# Nanobody variants against Butyricicoccus dephospho-CoA kinase

The target was dephospho-CoA kinase from Butyricicoccus.

Target sequence: MKILGLTGGSGTGKSAASTAFASLGCAVIDADASYRALCDTCTPMLEEIQSVFFDVLSSDGKLDRKKLGAIVFADPDKLLQLNAITHPYIRQAAREAFAAYEQEGYALCIYDAPVLFEGGMETLCDKTCAVLANRETRIARIMGRDSITREYAALRIDAQPDDAFYRARCNYFIQNDADLDTLYAQVRRIYDDILR

Starting nanobody: QVQLQESGGGLVQAGGSLRLSCAASGRTASIKAMGWFRQAPGTEREFVAAILISKGKAYYADSVKGRFTISIDKAKNTVYLQMNSLKPEDTAVYYCAAFFGTSDGEFDSYWGQGTQVTVSS

Here is the predicted structure of the unmutated complex.
């Protein structure tokens, strides 16, 4: 089974690309959902986190992500400690999901991760794909989605990695500035190329 | 806990000026932008101004363009908001914000405690 890392910034329409891959019969892993599931159910990970970040579980025994986020937000050393604990579990969960989908007969699995490179998760993937869109399209999409001003939407985009960051790191690119048919055609081409 | 320290608020007459400052402390290497939001009683918090640290590009709400100027001292990780030609409508609590630029947005911003600005007519 081949593994394609799918990433992209705010307002590029990465979710539409993920849906298009799923429509071709790809398995899809939502990396954010996978991490949330670990925070709720992975007892060894939660025990390690609690040994360092005392009192970060909620009353139901799940990780309180907001409380933990507040602790590590202002302290890069604590964020590094947290990542050192969680990254092995995140990687292992991804490898287990890949193995399960391979046994089910999937030819291609999409690892859908907004922070693919920032988390070092590109090393799990055979190839990587960035969903891109022009800055004006992204601004308009974010303004409509989040009901914020143009200047604040522009700030959010300009604070994220630019197209050059993805073009230096990814194997494939989807330009999502046109209609849905154009998106699906690009997805089909990448699908056919990675599986050849 | 407190990584953003605001100062410079106060009472001023309409047409007057104030300069706000916000110092970011700790390891600030992951901060991509710093700026200001404000909130008047009974309103939602609104964007005022921000500056990208790497390029020095500034962003302003339409209501403050031409009157407010944002700047940064990168060596001190301190952002300044020079507020000129102040109006009673500028009366609010002003919050410093730090932006980390992650695409998931979970840790996209962090807020200071706020400083009161009051503009009398």
């Amino acid at each position: 089974m081949k593994i394609l890392g799918l990433t992209g910034g705010s307002g590029t329409g990465k979710s539409a690309a993920s849906t298009a891959f799923a429509s071709l019969g790809c398995a899809v892993i939502d990396a954010d959902a996978s991490y949330r599931a670990l925070c709720d159910t992975c007892t060894p990970m939660l025990e390690e986190i609690q040994s360092v970040f005392f009192d970060v579980l909620s009353s139901d025994g799940k990780l309180d992500r907001k409380k933990l986020g507040a602790i590590v937000f202002a302290d890069p050393d604590k964020l590094l400690q947290l990542n050192a604990i969680t990254h092995p579990y995140i990687r292992q969960a991804a490898r287990e999901a890949f193995a399960a989908y391979e046994q089910e007969g999937y030819a291609l699995c999409i690892y859908d991760a907004p922070v693919l490179f920032e988390g070092g998760m590109e090393t799990l993937c055979d190839k990587t794909c960035a969903v891109l869109a022009n800055r004006e399209t992204r601004i308009a999409r974010i303004m409509g989605r989040d009901s914020i001003t143009r200047e604040y939407a522009a700030l959010r985009i300009d604070a994220q990695p630019d197209d050059a960051f993805y073009r230096a790191r990814c194997n494939y690119f989807i330009q999502n500035d046109a209609d849905l048919d154009t998106l699906y055609a690009q997805v089909r081409r990448i699908y056919d190329d990675i599986l050849r | 806990q407190v990584q953003l320290q605001e100062s410079g608020g106060g009472l001023v007459q309409a047409g007057g000026s104030l300069r706000l400052s916000c110092a970011a402390s700790g390891r600030t290497a992951s901060i991509k932008a710093m700026g200001w939001f404000r909130q008047a009683p009974g309103t939602e918090r609104e964007f005022v101004a921000a500056i990208l640290i790497s390029k020095g590009k500034a962003y302003y709400a339409d209501s403050v363009k031409g009157r407010f100027t944002i700047s940064i001292d990168k060596a001190k990780n301190t952002v300044y908001l020079q507020m000129n030609s102040l109006k009673p409508e500028d009366t609010a609590v002003y919050y410093c914000a730090a932006f980390f630029g992650t695409s998931d947005g979970e840790f996209d911003s962090y807020w200071g405690q706020g400083t009161q600005v009051t503009v009398s007519s």

Every structure and binding outcome here was predicted, and none was measured.

## 1. Position 30

With arginine in place of Ser30 in the binder's CDR1, the variant scored about level with its parent, the starting design, and was not kept. Serine had made no consistent contact, and arginine only grazed the target's Pro76 and Leu79, apparently too lightly to matter.

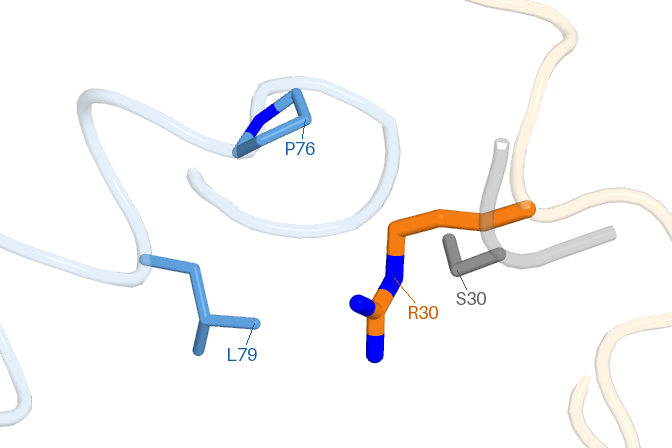
Arginine in place of Ser30, with the old side chain in gray, the new one in orange, and target Pro76 and Leu79 in blue. The close-ups each come from a single predicted structure, whose polar contacts are dashed; the text goes by what most predictions agree on, which may be fewer bonds.

## 2. Position 100

Tyrosine in place of Phe100 in CDR3 was predicted to be advantageous, and this variant became the parent. Either ring lay against the target's Phe73, but the pose shifted. Binder Ser30 now met Phe73 and hydrogen-bonded to its backbone, while binder Arg27 traded a salt bridge with target Asp77 for contact with Ala74. The added hydroxyl had no evident partner, so its benefit may have been indirect.

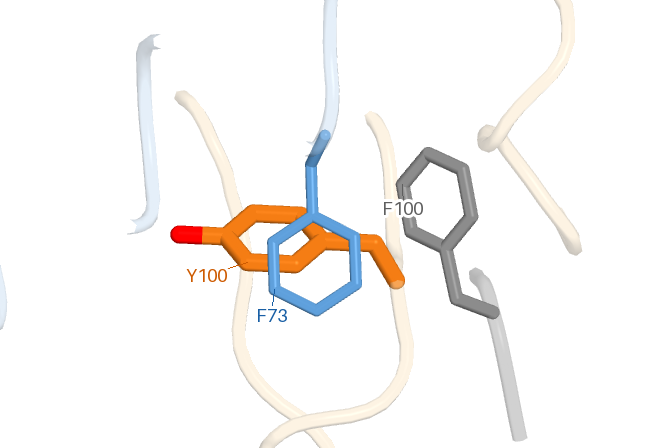
Tyrosine in place of Phe100, beside target Phe73.

## 3. Positions 59, 103 and 110

Glutamine in place of Tyr59, histidine in place of Ser103 and proline in place of Tyr110 together ranked far lower than the parent. No reliable pose emerged. In the parent's CDR2, Tyr59 had covered Glu151, Ala154, Leu155 and Asp158 on a target helix, hydrogen-bonding to Asp158. Ser103 had bonded to target Arg65, and Tyr110 had rested on target Ala70, so any of the replacements could have been responsible.

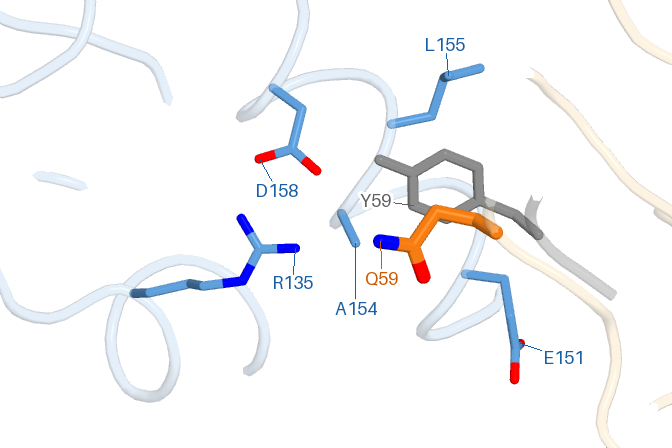
Glutamine in place of Tyr59, with target Glu151, Ala154, Leu155 and Asp158.

## 4. Positions 28, 59 and 107

Alanine in place of Thr28, arginine in place of Tyr59 and tyrosine in place of Phe107 were, as a set, strongly disfavored by the calculation. The binder could not be placed with confidence. Thr28 had only brushed the target's Ala74, whereas Tyr59 and Phe107 had both pressed on the target helix around Leu155, making those replacements the likelier causes.

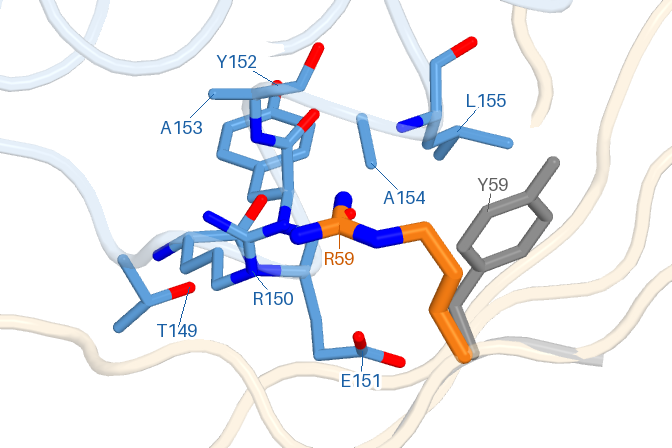
Arginine in place of Tyr59, laid onto the parent's pose near target Glu151, Ala154 and Leu155.

## 5. Position 59

On its own, proline in place of Tyr59 scored far below the parent and left the pose uncertain. Proline can supply neither tyrosine's broad face against the target helix nor its hydrogen bond to target Asp158. It may also have distorted the binder's strand.

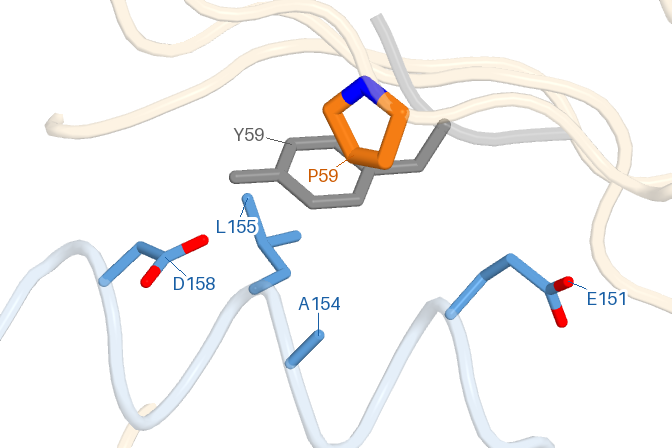
Proline in place of Tyr59, with target Glu151, Ala154, Leu155 and Asp158.

## 6. Positions 30, 32 and 99

A variant with arginine in place of Ser30, glutamate in place of Lys32 and tyrosine in place of Phe99 was predicted to bind far more weakly. It had no dependable pose. The arginine had been tolerated in the starting design, so suspicion fell on the others: a charge reversal near the target's Ala159, and a hydroxyl added to a ring that had sat against target Tyr152 and Leu155.

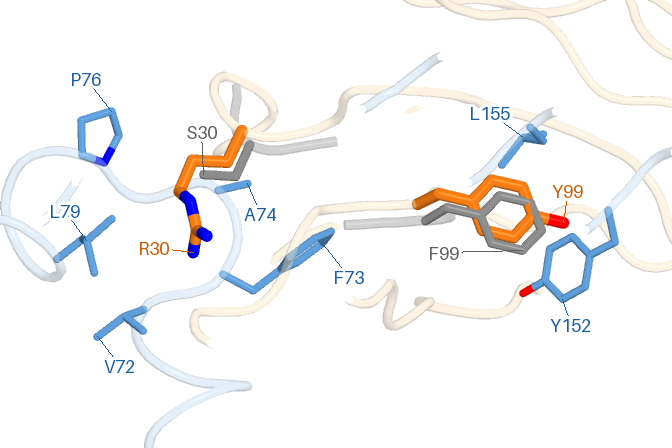
Arginine in place of Ser30 and tyrosine in place of Phe99, with target Phe73, Pro76, Tyr152 and Leu155.

## 7. Positions 32, 57, 101 and 104

Tryptophan in place of both Lys32 and Lys57, isoleucine in place of Gly101 and arginine in place of Asp104 ranked lower than the parent. Trp32 reached the target's Leu155, Arg156 and Ala159, and Arg104 turned a like-charge pairing with target Asp32 into a salt bridge. However, Ile101 found no steady partner, Lys57's salt bridge to target Asp158 disappeared, and so did hydrogen bonds from the binder's backbone to target Glu151 and Gln160. The losses may have outweighed the gains.

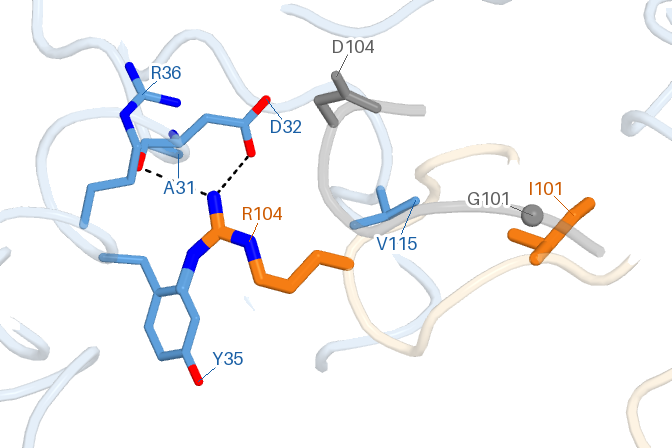
Arginine in place of Asp104 and isoleucine in place of Gly101, with the parent laid onto the new pose near target Asp32, Tyr35 and Val115.

## 8. Positions 30, 59 and 105

Histidine in place of Ser30, phenylalanine in place of Tyr59 and valine in place of Gly105 were predicted to be tolerated, without gain, and the parent stayed. In a shifted pose, these positions lost their hydrogen bonds to the target's Phe73, Asp158 and Gln160, although Phe59 kept most of tyrosine's packing. New salt bridges from binder Arg27 and Glu106 to target Asp77 and Arg65, respectively, may have compensated.

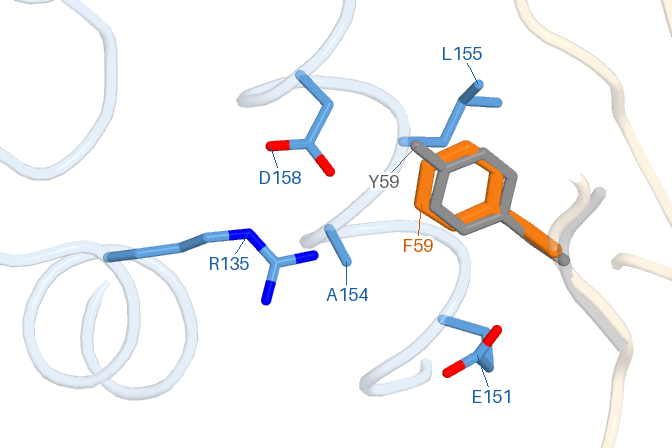
Phenylalanine in place of Tyr59, with target Ala154, Leu155 and Asp158.

## 9. Positions 29 and 32

Methionine in place of Ala29 and tryptophan in place of Lys32 left the ranking essentially unchanged and were not carried forward. Methionine lay on the target's Pro76 just as alanine had. Tryptophan made fuller contact with target Ala159, but binder Ser30 stopped packing against target Phe73, perhaps an even exchange.

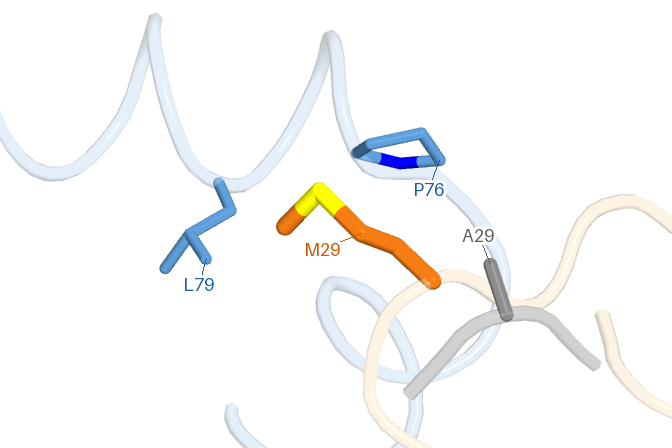
Methionine in place of Ala29, beside target Pro76 and Leu79.

## 10. Position 59

Tryptophan in place of Tyr59 was predicted to be severely damaging. No trustworthy pose was found, so an aromatic ring was not sufficient here. The larger indole probably fitted poorly against the target helix, and it lacks the hydroxyl that had bonded to target Asp158.

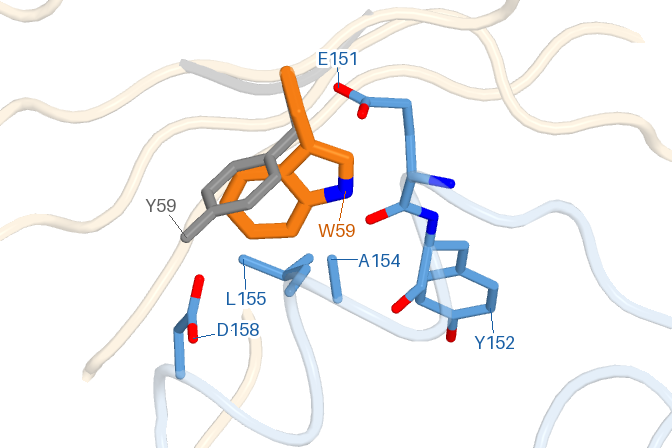
Tryptophan in place of Tyr59, laid onto the parent's pose near target Glu151, Ala154, Leu155 and Asp158.

## 11. Positions 33, 55, 103 and 105

With tyrosine in place of Ala33, asparagine in place of Lys55, tryptophan in place of Ser103 and leucine in place of Gly105, the variant scored about the same as the parent and was set aside. The pose moved, and Tyr33 spanned the target's Leu155 and Ala159, where alanine had met only Leu155. The other new side chains made little or no contact, and positions 103 and 105 gave up hydrogen bonds to target Arg65 and Gln160, possibly cancelling that gain.

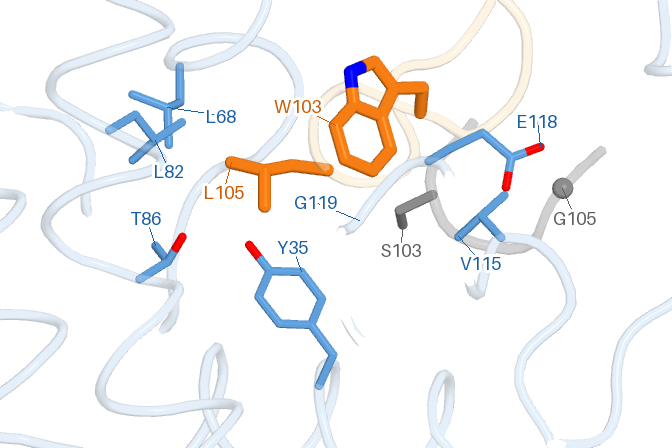
Leucine in place of Gly105 and tryptophan in place of Ser103, with the parent laid onto the new pose near target Tyr35, Leu82 and Val115.

## 12. Position 100

Arginine in place of Tyr100 was neither favored nor disfavored by the calculation, so tyrosine remained. Arginine also lay against the target's Phe73, suggesting that this contact did not require an aromatic ring. Like tyrosine, and unlike the original phenylalanine, it combines a flat surface with a polar tip.

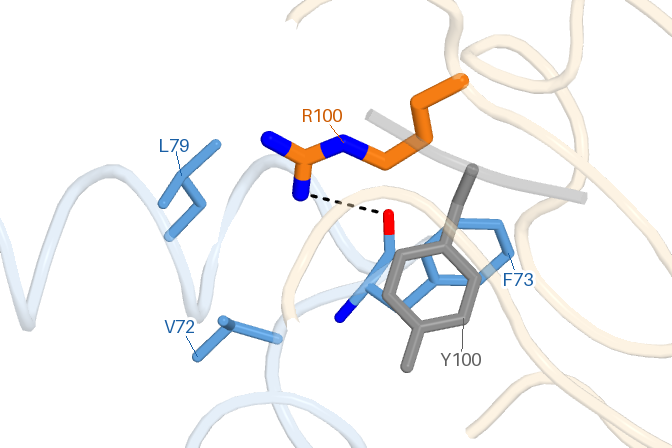
Arginine in place of Tyr100, with target Val72, Phe73 and Leu79.

## 13. Positions 30, 101, 103 and 107

Arginine in place of Ser30, leucine in place of both Gly101 and Phe107, and glutamine in place of Ser103 scored above the parent, and all were carried forward. Arg30 lay along the target's Phe73 and Leu79. Leu101 added a nonpolar contact with target Ala159, and Leu107 preserved phenylalanine's contacts on that helix. Gln103 touched the target only lightly and lost serine's hydrogen bond, but binder Arg27 and Asp104 gained salt bridges to target Asp77 and Arg65, respectively. No single replacement could be credited.

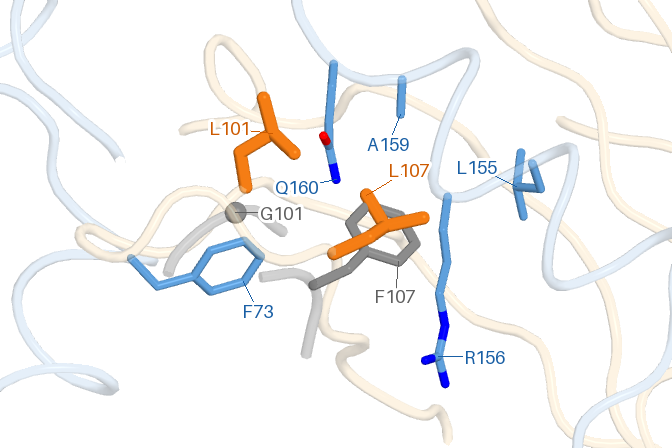
Leucine in place of both Phe107 and Gly101, with target Leu155, Arg156, Ala159 and Gln160.

## 14. Positions 104, 105 and 109

A variant with serine in place of Asp104, asparagine in place of Gly105 and alanine in place of Ser109 was predicted to bind more tightly and became the parent. Asp104 had paired with the target's Arg65 but also sat near its negatively charged Asp32. Serine gave up the salt bridge and hydrogen-bonded to Asp32, plausibly relieving repulsion. Asn105 settled against target Val115 and Gln160, with a backbone hydrogen bond to the latter, and may also have contributed. Ala109, like the serine before it, had no lasting contact.

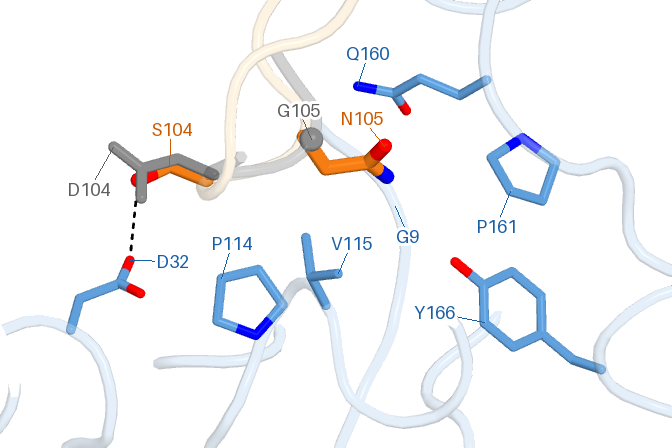
Asparagine in place of Gly105 and serine in place of Asp104, with target Asp32, Val115 and Gln160.

## 15. Positions 33, 59 and 102

Valine in place of both Ala33 and Thr102, with phenylalanine in place of Tyr59, ranked far lower than the new parent. The valines made closer contact with the target's Leu155 and Phe73, but Phe59 could not hydrogen-bond to target Asp158, and binder Phe99 came away from target Tyr152 and Leu155. Since variant 8 had tolerated Phe59, the missing hydroxyl may not have been the whole explanation.

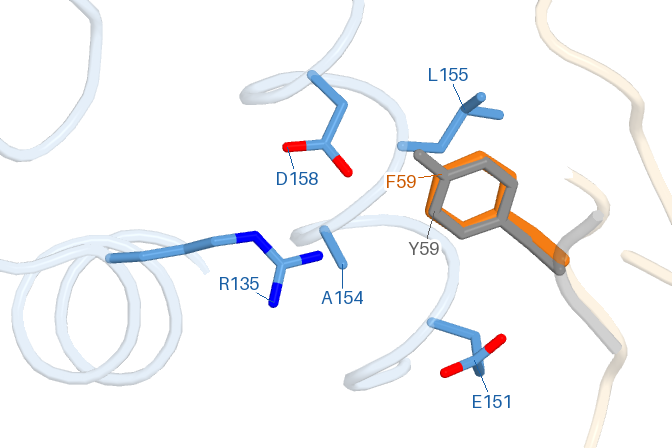
Phenylalanine in place of Tyr59, with target Glu151, Ala154, Leu155 and Asp158.

## 16. Position 56

Valine in place of Gly56 in CDR2 was predicted to be tolerated but brought no advantage and was not kept. Neither residue engaged the target consistently, so the added nonpolar surface presumably had nothing to cover.

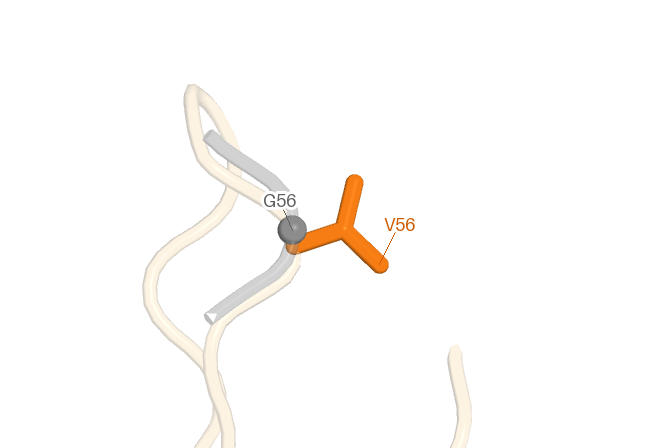
Valine in place of Gly56, with no target residue near enough to draw.

## 17. Positions 33 and 102

Phenylalanine in place of Ala33 and asparagine in place of Thr102 were favored by the calculation, and both passed into the parent. Alanine had only skimmed the target's Leu155, whereas the ring covered Leu155 and Ala159, a good match for that nonpolar patch. Position 102 remained in light contact with target Phe73 and Val115. Binder Asp108 gained a salt bridge to target Lys66, while binder Lys57 lost its bridge to target Asp158. The contacts pointed toward Phe33, but it was never tested alone.

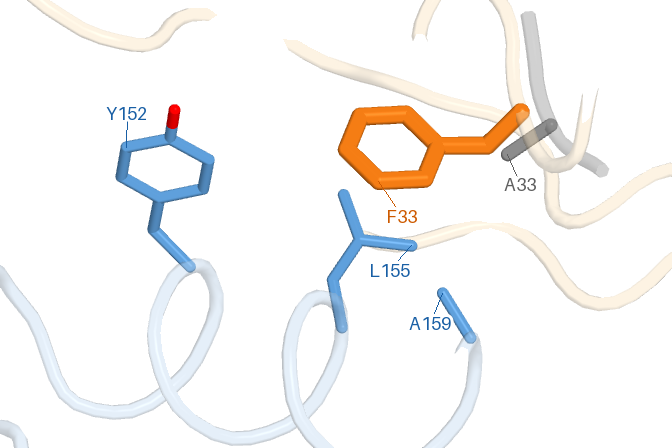
Phenylalanine in place of Ala33, with target Tyr152, Leu155 and Ala159.

## 18. Positions 27, 52, 59 and 108

Tyrosine in place of Arg27, valine in place of Leu52, phenylalanine in place of Tyr59 and asparagine in place of Asp108 scored far below the parent. The complex could not be modelled reliably. The replacements removed the charges that had paired with the target's Asp75, Asp77 and Lys66, shortened a side chain lying on its Leu155, and deleted the hydroxyl bonded to its Asp158. These effects could not be separated.

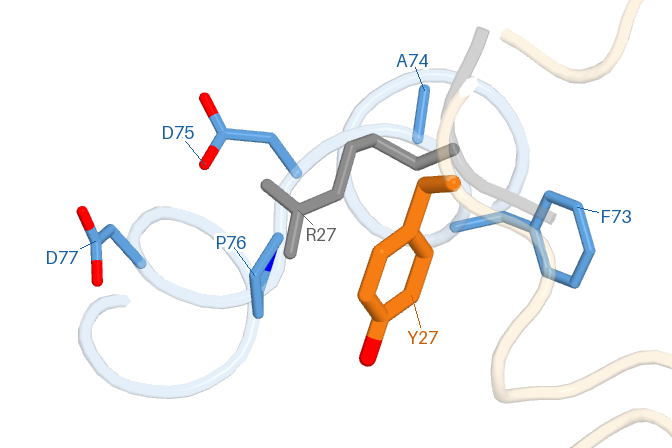
Tyrosine in place of Arg27, with target Asp75, Pro76 and Asp77.

## The best design

Variant 17 was the best overall, ranking far higher than the starting design with a confidently predicted interface. It carried Arg30, Phe33, Tyr100, Leu101, Asn102, Gln103, Ser104, Asn105, Leu107 and Ala109.

Final sequence: QVQLQESGGGLVQAGGSLRLSCAASGRTARIKFMGWFRQAPGTEREFVAAILISKGKAYYADSVKGRFTISIDKAKNTVYLQMNSLKPEDTAVYYCAAFYLNQSNELDAYWGQGTQVTVSS

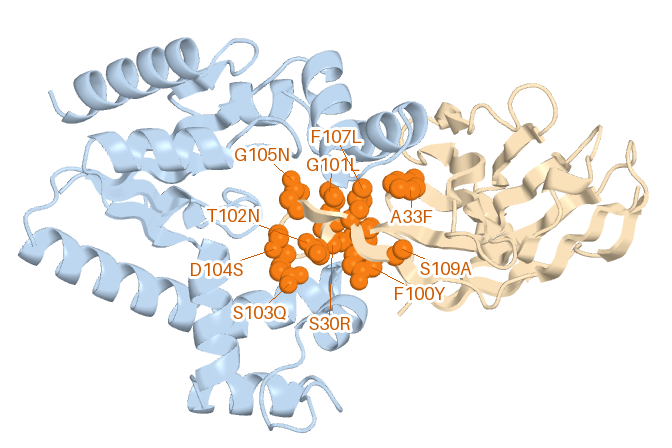
The final complex, with the target in pale blue, the binder in pale orange and the changed side chains as orange spheres.

## What the target wants from a binder

The predictions favored nonpolar cover for the target helix bearing Tyr152, Leu155 and Ala159, supplied by binder Phe33, Phe37, Phe47, Leu52 and Leu107. Binder Tyr59 added both a ring and a hydrogen bond to target Asp158. Proline or tryptophan there was strongly disfavored, and no variant lacking this tyrosine outranked its parent.

Against the target's Phe73, tyrosine was preferred to phenylalanine at binder position 100, and arginine did about as well as tyrosine. The favored designs also placed binder Arg30 on this patch and Arg27 by the target's acidic Asp75 and Asp77. In CDR3, they set a small, neutral hydrogen-bond donor at 104 beside target Asp32, Asn105 against target Val115 and Gln160, and Asp108 opposite target Lys66.

The calculations gave no reward for extra bulk at binder positions 29, 32 or 56 in the variants tried, and they argued against giving up several salt bridges and hydrogen bonds at once without replacing them.